Nanobody recognition of a phage XkdN-like protein

The target is a phage XkdN-like protein from Eubacteriales: MEENRLPYETLKIGDTEYKLKISASSAIEIEKKTGKSLVAGMADFDKLETVTLYLWGALNRFQANIDVRKAQEIYDDYIDAGGDLSDMAEILFKTLTVSGFFKRQQAEKLLALAEKAESGAVQES

The starting nanobody, numbered sequentially along its chain, is: QVQLVESGGGLVQAEGSLRLSCLVSGDISFMFLMGWYRQAPGKQREFVARILGETYESYADSVRGRFTISKDNSKKTLYLQMGSLQPEDTAVYYCRLLAFGDYWGQGTQVTVSS

Folding the sequences together gives this model.
Amino acid sequence: MEENRLPYETLKIGDTEYKLKISASSAIEIEKKTGKSLVAGMADFDKLETVTLYLWGALNRFQANIDVRKAQEIYDDYIDAGGDLSDMAEILFKTLTVSGFFKRQQAEKLLALAEKAESGAVQES
Amino acid sequence: QVQLVESGGGLVQAEGSLRLSCLVSGDISFMFLMGWYRQAPGKQREFVARILGETYESYADSVRGRFTISKDNSKKTLYLQMGSLQPEDTAVYYCRLLAFGDYWGQGTQVTVSS
């Protein structure tokens, strides 16, 4: 019998542990609120509003009834326990990885490069 | 493919200064989280400093106030200005980049003599 496991990242705050994964629906809500693709929005991870919004999306997969205000409170708990913004940013980067979003961004980047090369080839008919 | 190449290491006397550089090569559109780690002989690799985005800097307690991290996006280069160096800072220093993957350089040796 094969063991069924979900890939996820972990956020530990004292004795409390949260499982982190960003669902497609949470990713869409993040993109709507930031006006940027999920990966492009990572450029703003030096801003608390962006980090706590992504943390909200990461919490919703496995924790019920998390809103953005609760995610901001959990961020505060993380800081009080000795974490910092760059630690949280790395955790969210890993969360995006286990959620599969970097594979999508890599494909989009490769497609854009292929389109650029194809445009150059067409000019030389 | 992304590659990181450190430079600027060497031998320096205690209380001296060095500036490390890390050149990022390859097709990279932004540098999300960049940092320096170090590994002394017989020890595990340890965090030294990180820069998140454009402005947020984080330092290990052992180097706070002596080291300054910075980056130049136009040159795709990460820097570590190391001042008031002590023999305990002797290590191989590694550059790290998180951007569409997790990339490490091969390291540069820093040796601080007493």
């Amino acid at each position: 019998m094969e063991e069924n496991r979900l890939p996820y990242e972990t956020l530990k705050i004292g004795d409390t542990e949260y499982k982190l994964k960003i669902s497609a629906s949470s990713a869409i809500e993040i993109e709507k609120k930031t006006g940027k693709s999920l990966v492009a929005g990572m450029a703003d991870f030096d801003k608390l509003e962006t980090v706590t919004l992504y943390l909200w999306g990461a919490l919703n997969r496995f924790q019920a009834n998390i809103d953005v205000r609760k995610a901001q409170e959990i961020y505060d708990d993380y800081i009080d326990a000795g974490g910092d913004l760059s630690d949280m940013a790395e955790i969210l980067f890993k969360t995006l990885t286990v959620s599969g979003f970097f594979k999508r961004q890599q494909a989009e980047k490769l497609l854009a490069l292929a389109e650029k090369a194809e445009s150059g080839a067409v000019q030389e008919s | 493919q992304v590659q990181l190449v450190e430079s600027g290491g060497g031998l320096v006397q205690a209380e001296g200064s060095l500036r490390l550089s890390c050149l990022v090569s390859g097709d990279i559109s932004f540098m999300f989280l960049m940092g320096w780690y170090r590994q002394a002989p017989g020890k595990q690799r340890e965090f030294v400093a990180r820069i998140l985005g454009e402005t947020y800097e984080s330092y290990a307690d052992s180097v706070r106030g002596r080291f300054t991290i910075s980056k130049d996006n136009s040159k795709k280069t990460l820097y570590l200005q190391m001042g008031s160096l002590q023999p305990e800072d002797t290590a191989v220093y590694y550059c790290r980049l998180l951007a569409f993957g997790d990339y490490w350089g091969q390291g540069t040796q820093v040796t601080v003599s007493s």

All structures and binding effects described here are computed, not measured.

1. The binder receives phenylalanine in place of Leu33 (CDR1) and threonine in place of Ser58 (CDR2). Its predicted grip on the target loosens. Originally, Leu33 rests against target Glu90 and Ser58 hydrogen-bonds to target Asp84. The variant has no reliable pose, so the fate of these contacts is unknown.

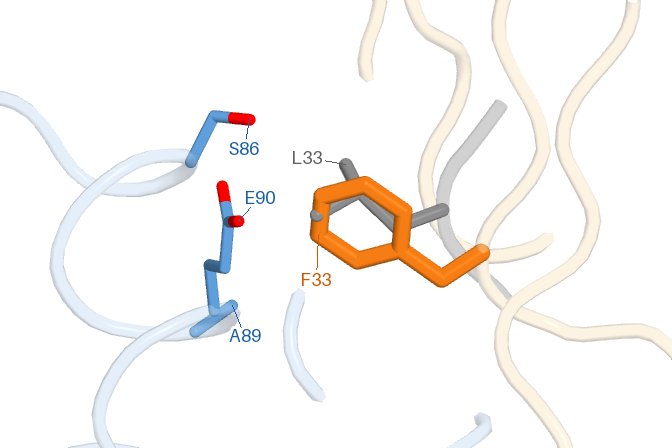
Phenylalanine in place of Leu33 near target Ser86, Ala89 and Glu90, with the old side chain gray, the new one orange and target residues blue. Throughout, dashed lines are the polar contacts of just the one model drawn; the text counts only contacts that most of the models share.

2. After substituting lysine for Arg50, tyrosine for Leu52, valine for Leu98 and tyrosine for Phe100, predicted affinity is far lower. No dependable pose emerges. In the starting design, Arg50 hydrogen-bonds to target Ser86 and forms salt bridges with target Asp87 and Glu90, a network that lysine's single amino group may struggle to reproduce.

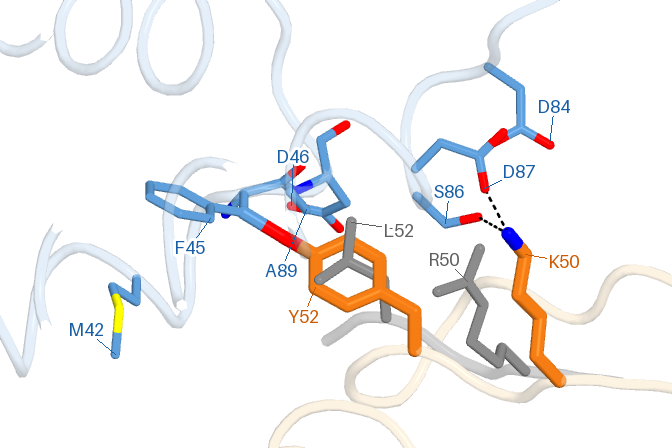
Tyrosine in place of Leu52 and lysine in place of Arg50, with target Phe45, Asp46, Ser86 and Asp87.

3. Given serine in place of Asp27, phenylalanine in place of Leu52 and serine in place of Gly101, the binder is expected to bind worse. Position 27 gives up its backbone hydrogen bond to target Lys109. Phe52 keeps most of leucine's partners but loses target Leu85, and binder Tyr56 releases target Asp84.

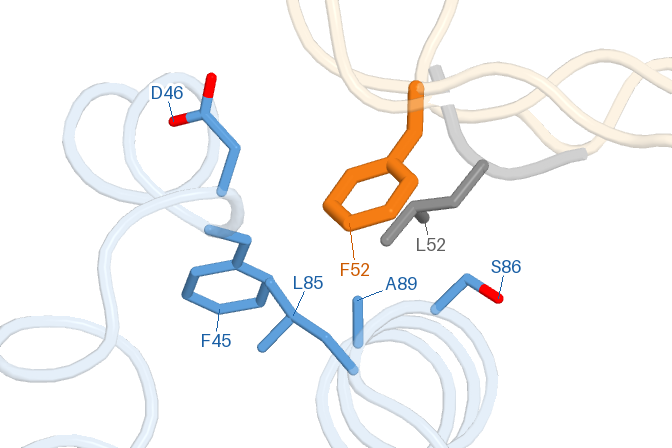
Phenylalanine in place of Leu52 beside target Phe45, Asp46, Leu85, Ser86 and Ala89.

4. With tyrosine in place of Asp27, lysine in place of Phe32 and aspartate in place of Gly101, the binder is predicted to underperform the current lead. Its placement is uncertain. Phe32 normally lies against target Met42, Phe45, Ala89 and Phe93, a nonpolar patch that probably accommodates a charge poorly.

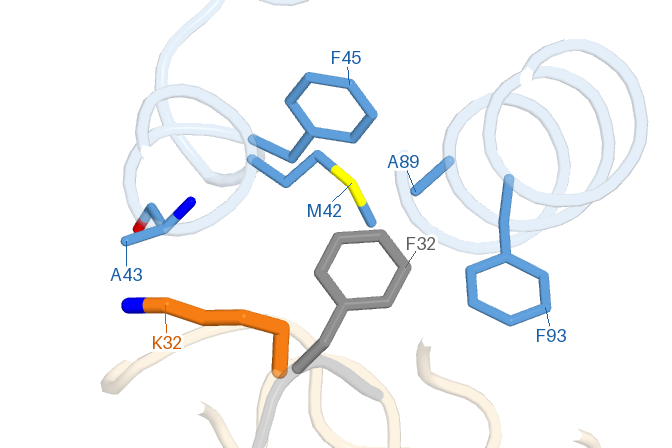
Lysine in place of Phe32, overlaid on the earlier pose near target Met42, Phe45 and Phe93.

5. Carrying aspartate in place of Phe32, proline in place of Arg50 and valine in place of Leu52, the binder forms a far weaker predicted interaction. No pose is trustworthy, but chemistry suggests causes: aspartate brings charge to the nonpolar patch, and proline cannot make arginine's salt bridges.

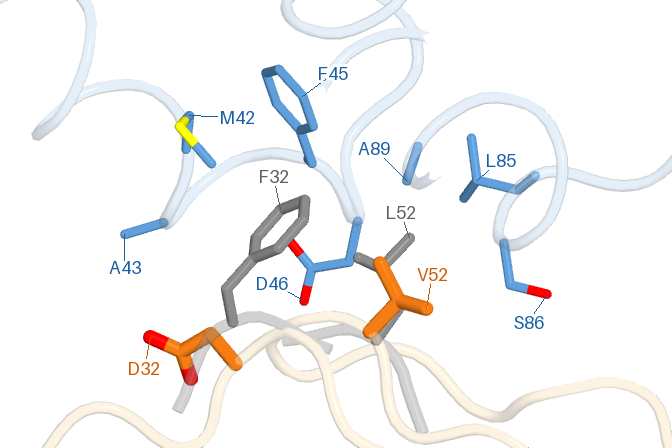
Valine in place of Leu52 and aspartate in place of Phe32, overlaid on the earlier pose near target Met42, Phe45 and Ala89.

6. Valine in place of Leu33, asparagine in place of Ser58 and tryptophan in place of Phe100 make the binder stick less tightly in the prediction. The original residues meet target Glu90, Asp84 and Val39, respectively. With the new arrangement unresolved, the cause stays open.

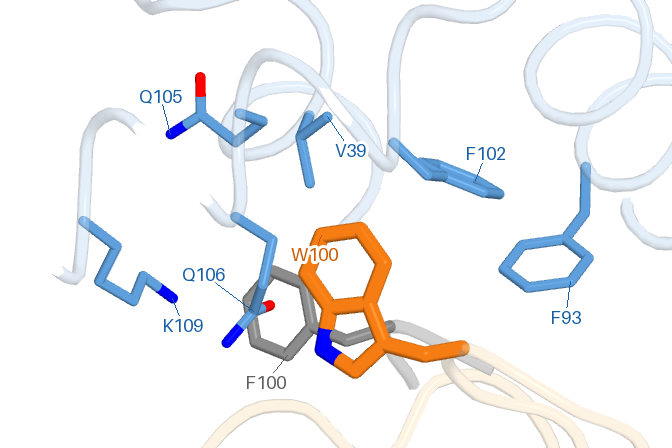
Tryptophan in place of Phe100 among target Val39, Phe93, Phe102 and Lys109.

7. With isoleucine in place of Leu98 and asparagine in place of Phe100, both in CDR3, the predicted grip tightens. Ile98 retains target Glu90 and Phe93, while Asn100 leaves target Val39 and only grazes target Phe102. Binder Asp102 gains target Phe93, but binder Phe32 loses target Ala89 and binder Tyr56 its bond to target Asp84. These exchanges do not clearly explain the gain. This variant becomes the current lead.

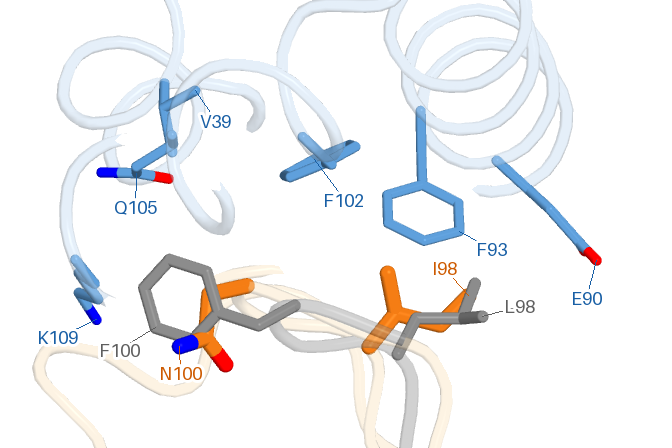
Asparagine in place of Phe100 and isoleucine in place of Leu98, with target Val39, Glu90, Phe93 and Phe102.

8. After substituting leucine for Phe30, tyrosine for Phe32, isoleucine for Arg96 and isoleucine for Asn100, computed affinity is much lower. The pose is undetermined. The mutations alter two rings that cover target Met42 and remove the charge that pairs with target Glu90, and either could matter.

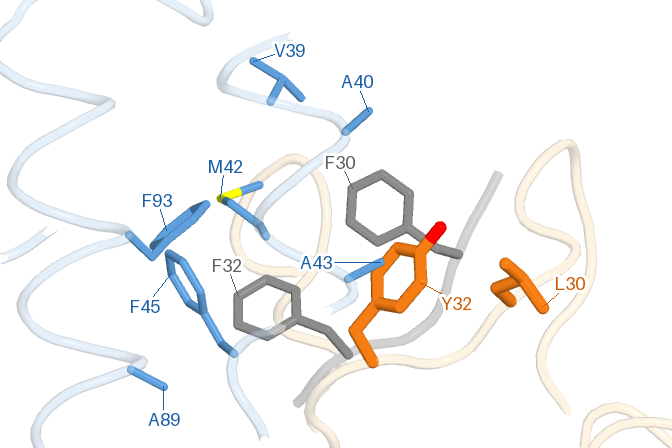
Tyrosine in place of Phe32 and leucine in place of Phe30, overlaid on the earlier pose near target Met42, Ala43 and Phe45.

9. Given leucine in place of Ser29 (CDR1) and valine in place of Tyr103 (CDR3), the binder is expected to bind far worse. Neither original residue touches the target steadily, and the variant finds no convincing pose, so contacts offer no explanation.

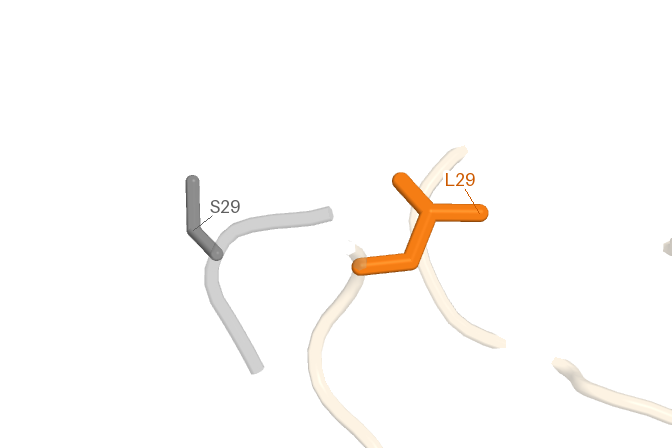
Leucine in place of Ser29, overlaid on the earlier pose, with no target residue close enough to draw.

10. With asparagine in place of Phe32, phenylalanine in place of Leu33 and glutamate in place of Asp102, the binder is predicted to outbind the current lead. The pose shifts. Phe33 leaves leucine's partner, target Glu90, for target Phe45, Ala89 and Phe93, while Asn32 hydrogen-bonds to the backbone of target Ala43. Binder Phe30 gains target Ala40, binder Ile98 gains target Met42, and Glu102 stays on target Phe93. Binder Arg50 adds a bond to the backbone of target Ser86 but releases target Asp87. Phe33 also appears in variant 1, so it may help only when Phe32 vacates the nonpolar patch. All three mutations carry forward.

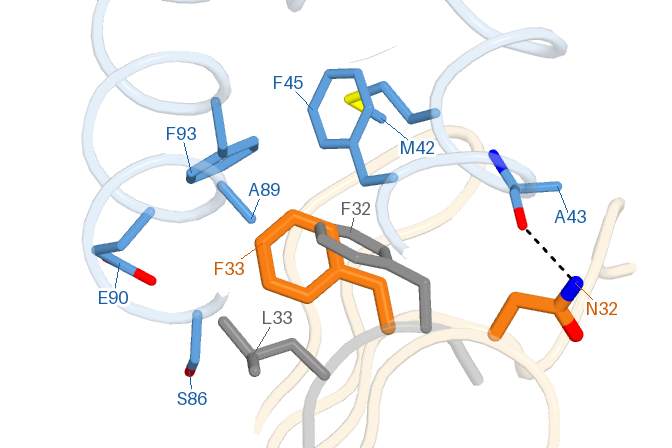
Phenylalanine in place of Leu33 and asparagine in place of Phe32, with target Ala43, Phe45, Ala89 and Phe93.

11. Carrying arginine in place of Gly53 and glycine in place of Ala99, the binder forms a much weaker modelled interaction. Gly53 only skims target Asp46, whereas Arg53 forms salt bridges with target Asp44 and Asp46, though close to the like charge of target Lys47. The binder moves, and its Phe33 loses target Phe45 and Phe93. The new salt bridges apparently do not repay the lost aromatic packing.

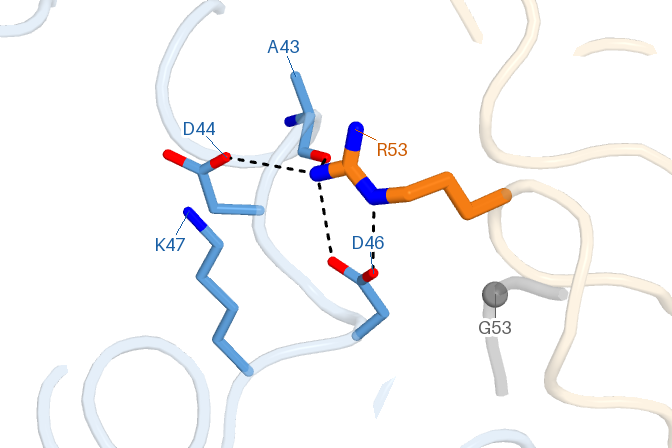
Arginine in place of Gly53 beside target Ala43, Asp44, Asp46 and Lys47.

12. Lysine in place of Tyr56, histidine in place of Ile98 and arginine in place of Gly101 make the binder stick far less tightly in the prediction. No credible pose remains. In the current lead, Tyr56 covers target Leu85 and Ser86, and Ile98 covers target Met42 and Phe93, largely nonpolar surfaces that may disfavor more polar replacements.

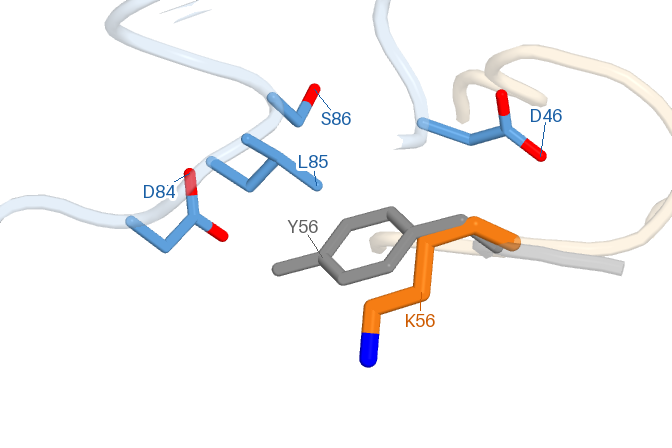
Lysine in place of Tyr56, overlaid on the earlier pose near target Asp84, Leu85 and Ser86.

13. With valine in place of Ile28, leucine in place of Asn32, valine in place of Gly53 and leucine in place of Ile98, the predicted grip loosens greatly. Leu32 trades the hydrogen bond to target Ala43 for target Met42, Phe45 and Phe93, while binder Phe33 loses the latter two. Leu98 loses target Met42. Positions 32 and 33 seem to compete for one patch.

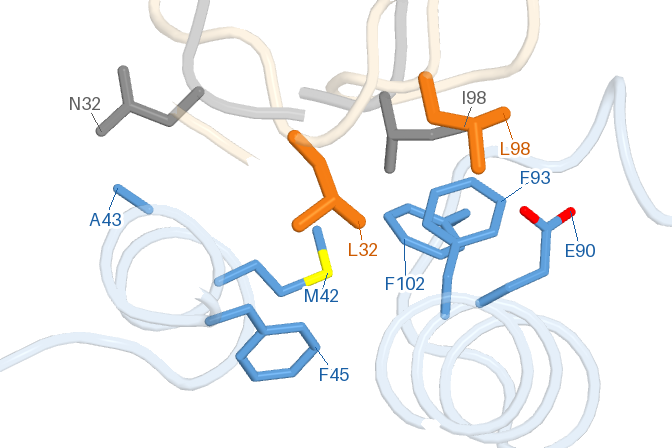
Leucine in place of both Asn32 and Ile98, with target Met42, Ala43, Phe45 and Phe93.

14. After substituting lysine for Arg50, leucine for Ala99 and proline for Asn100, predicted affinity is far lower. The complex cannot be placed with confidence. Lysine may again fail to hold both target Ser86 and Glu90, although the CDR3 mutations, at positions that only brush the target, could instead distort their loop.

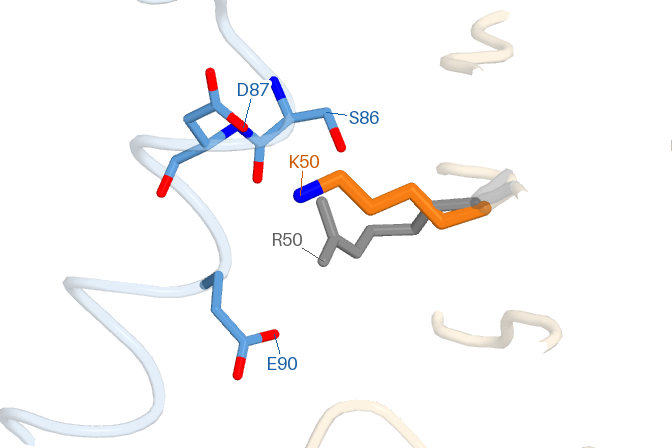
Lysine in place of Arg50, overlaid on the earlier pose near target Ser86, Asp87 and Glu90.

15. Given lysine in place of Asn32, methionine in place of Arg96 and valine in place of Ala99, the binder is expected to bind much worse. Lys32 touches target Ala43 without the hydrogen bond, and uncharged Met96 forfeits the salt bridge to target Glu90. Binder Tyr37 now hydrogen-bonds to that glutamate, but in the altered pose binder Phe30 and Phe33 both lose packing.

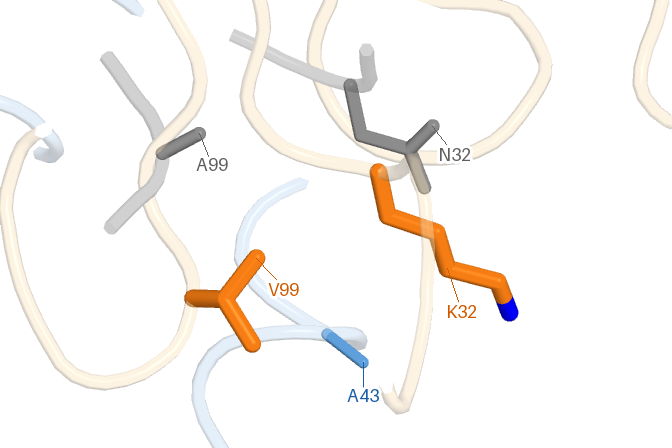
Lysine in place of Asn32 and valine in place of Ala99, with target Ala43.

16. With histidine in place of Tyr56, serine in place of Ala99 and glycine in place of Asn100, the binder is predicted to underperform the current lead. His56 keeps target Leu85 and Ser86. As the binder shifts, its Arg50 regains target Asp87 and its Phe30 loses target Ala40, so the contacts give no clear reason.

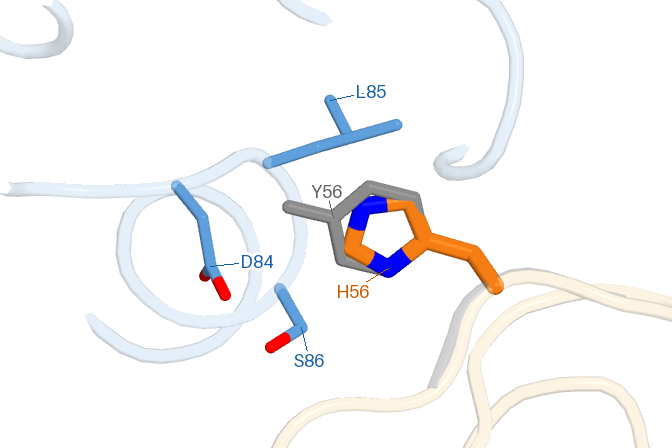
Histidine in place of Tyr56 near target Asp84, Leu85 and Ser86, with the old binder overlaid on the new pose.

17. Carrying leucine in place of Ser29, serine in place of Thr55, threonine in place of Glu57 and serine in place of Ala99, the binder forms a stronger predicted interaction. Leu29 newly grazes target Val39 and Ala40, Ser99 keeps alanine's light contacts, and positions 55 and 57 still have no steady partner. Binder Leu52 loses target Leu85. These small changes leave the gain unexplained, and Leu29 and Ser99 each occur in a poorer variant too. This becomes the current lead.

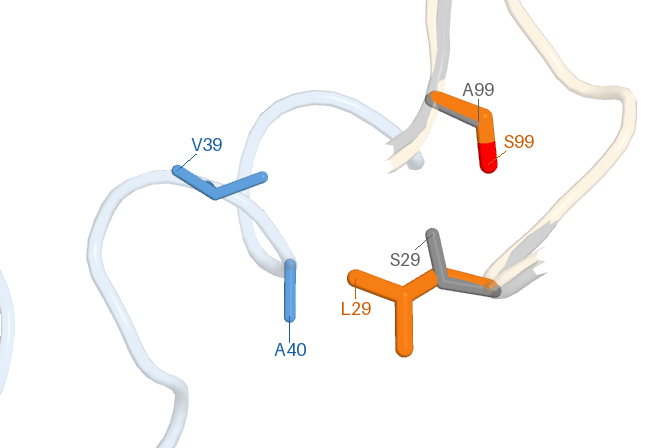
Serine in place of Ala99 and leucine in place of Ser29, with target Val39 and Ala40 and the old binder overlaid on the new pose.

18. Phenylalanine in place of Met31, histidine in place of Tyr56, leucine in place of Ile98 and glycine in place of Asn100 make the binder stick far less tightly in the prediction. His56 adds target Asp84, but Leu98 loses target Met42 and binder Phe33 slips off target Phe45 and Phe93. The same losses in variant 13 hint that isoleucine's shape supports this pose.

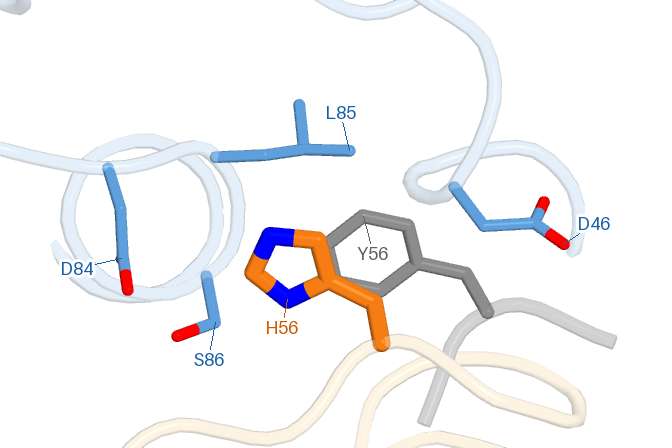
Histidine in place of Tyr56 beside target Asp46, Asp84, Leu85 and Ser86.

19. With serine in place of Phe30 and phenylalanine in place of Met31, the predicted grip loosens. Phe30 spans target Ala40, Met42 and Ala43, whereas little Ser30 reaches only Ala43. Phe31 finds no steady partner. Binder Leu29 settles onto target Ala40 in the shifted pose, apparently without making up for the missing ring.

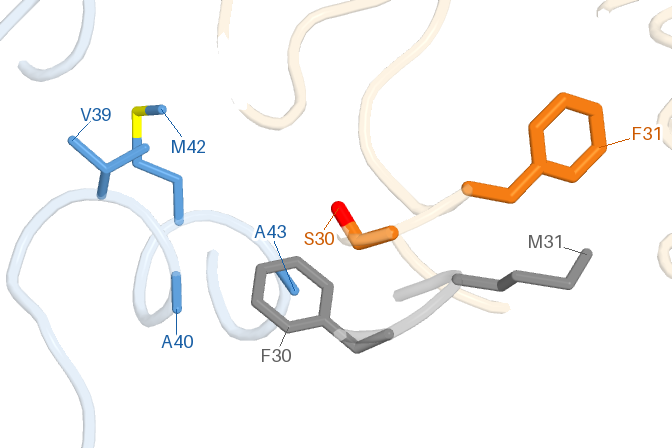
Serine in place of Phe30 and phenylalanine in place of Met31, with target Val39, Ala40, Met42 and Ala43.

The best design is variant 17, which combines the mutations of variants 7, 10 and 17 and is predicted to bind far better than the start, with a confidently modelled interface: QVQLVESGGGLVQAEGSLRLSCLVSGDILFMNFMGWYRQAPGKQREFVARILGESYTSYADSVRGRFTISKDNSKKTLYLQMGSLQPEDTAVYYCRLISNGEYWGQGTQVTVSS

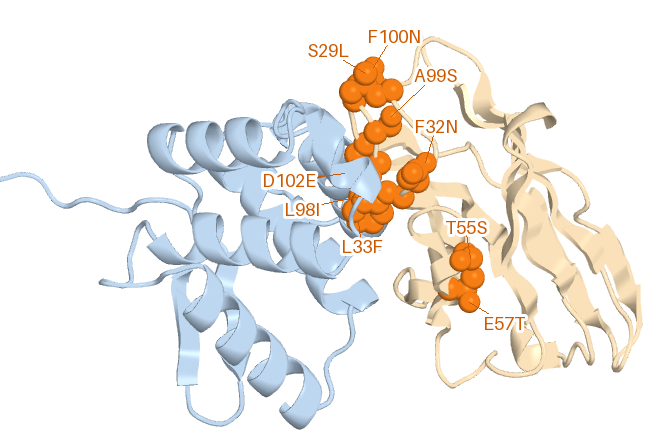
The final complex, with the target pale blue, the binder pale orange and side chains that differ from the start as orange spheres.

The predictions favor nonpolar cover for the target's exposed hydrophobic surface: binder Phe30 on helical target Ala40, Met42 and Ala43, binder Phe33 on target Phe45, Ala89 and Phe93, and binder Ile98 on target Met42 and Phe93. Alongside Phe33, they favor a small, neutral hydrogen bonder at position 32 for the backbone of target Ala43. Binder Arg50 and Arg96 supply positive charge for target Glu90, while binder Leu52 and Tyr56 pack around target Ser86.

They disfavor replacing either arginine, putting a charge at position 32, shrinking Phe30, or gaining salt bridges at the expense of aromatic packing. Because every variant combines mutations, these preferences remain inferences.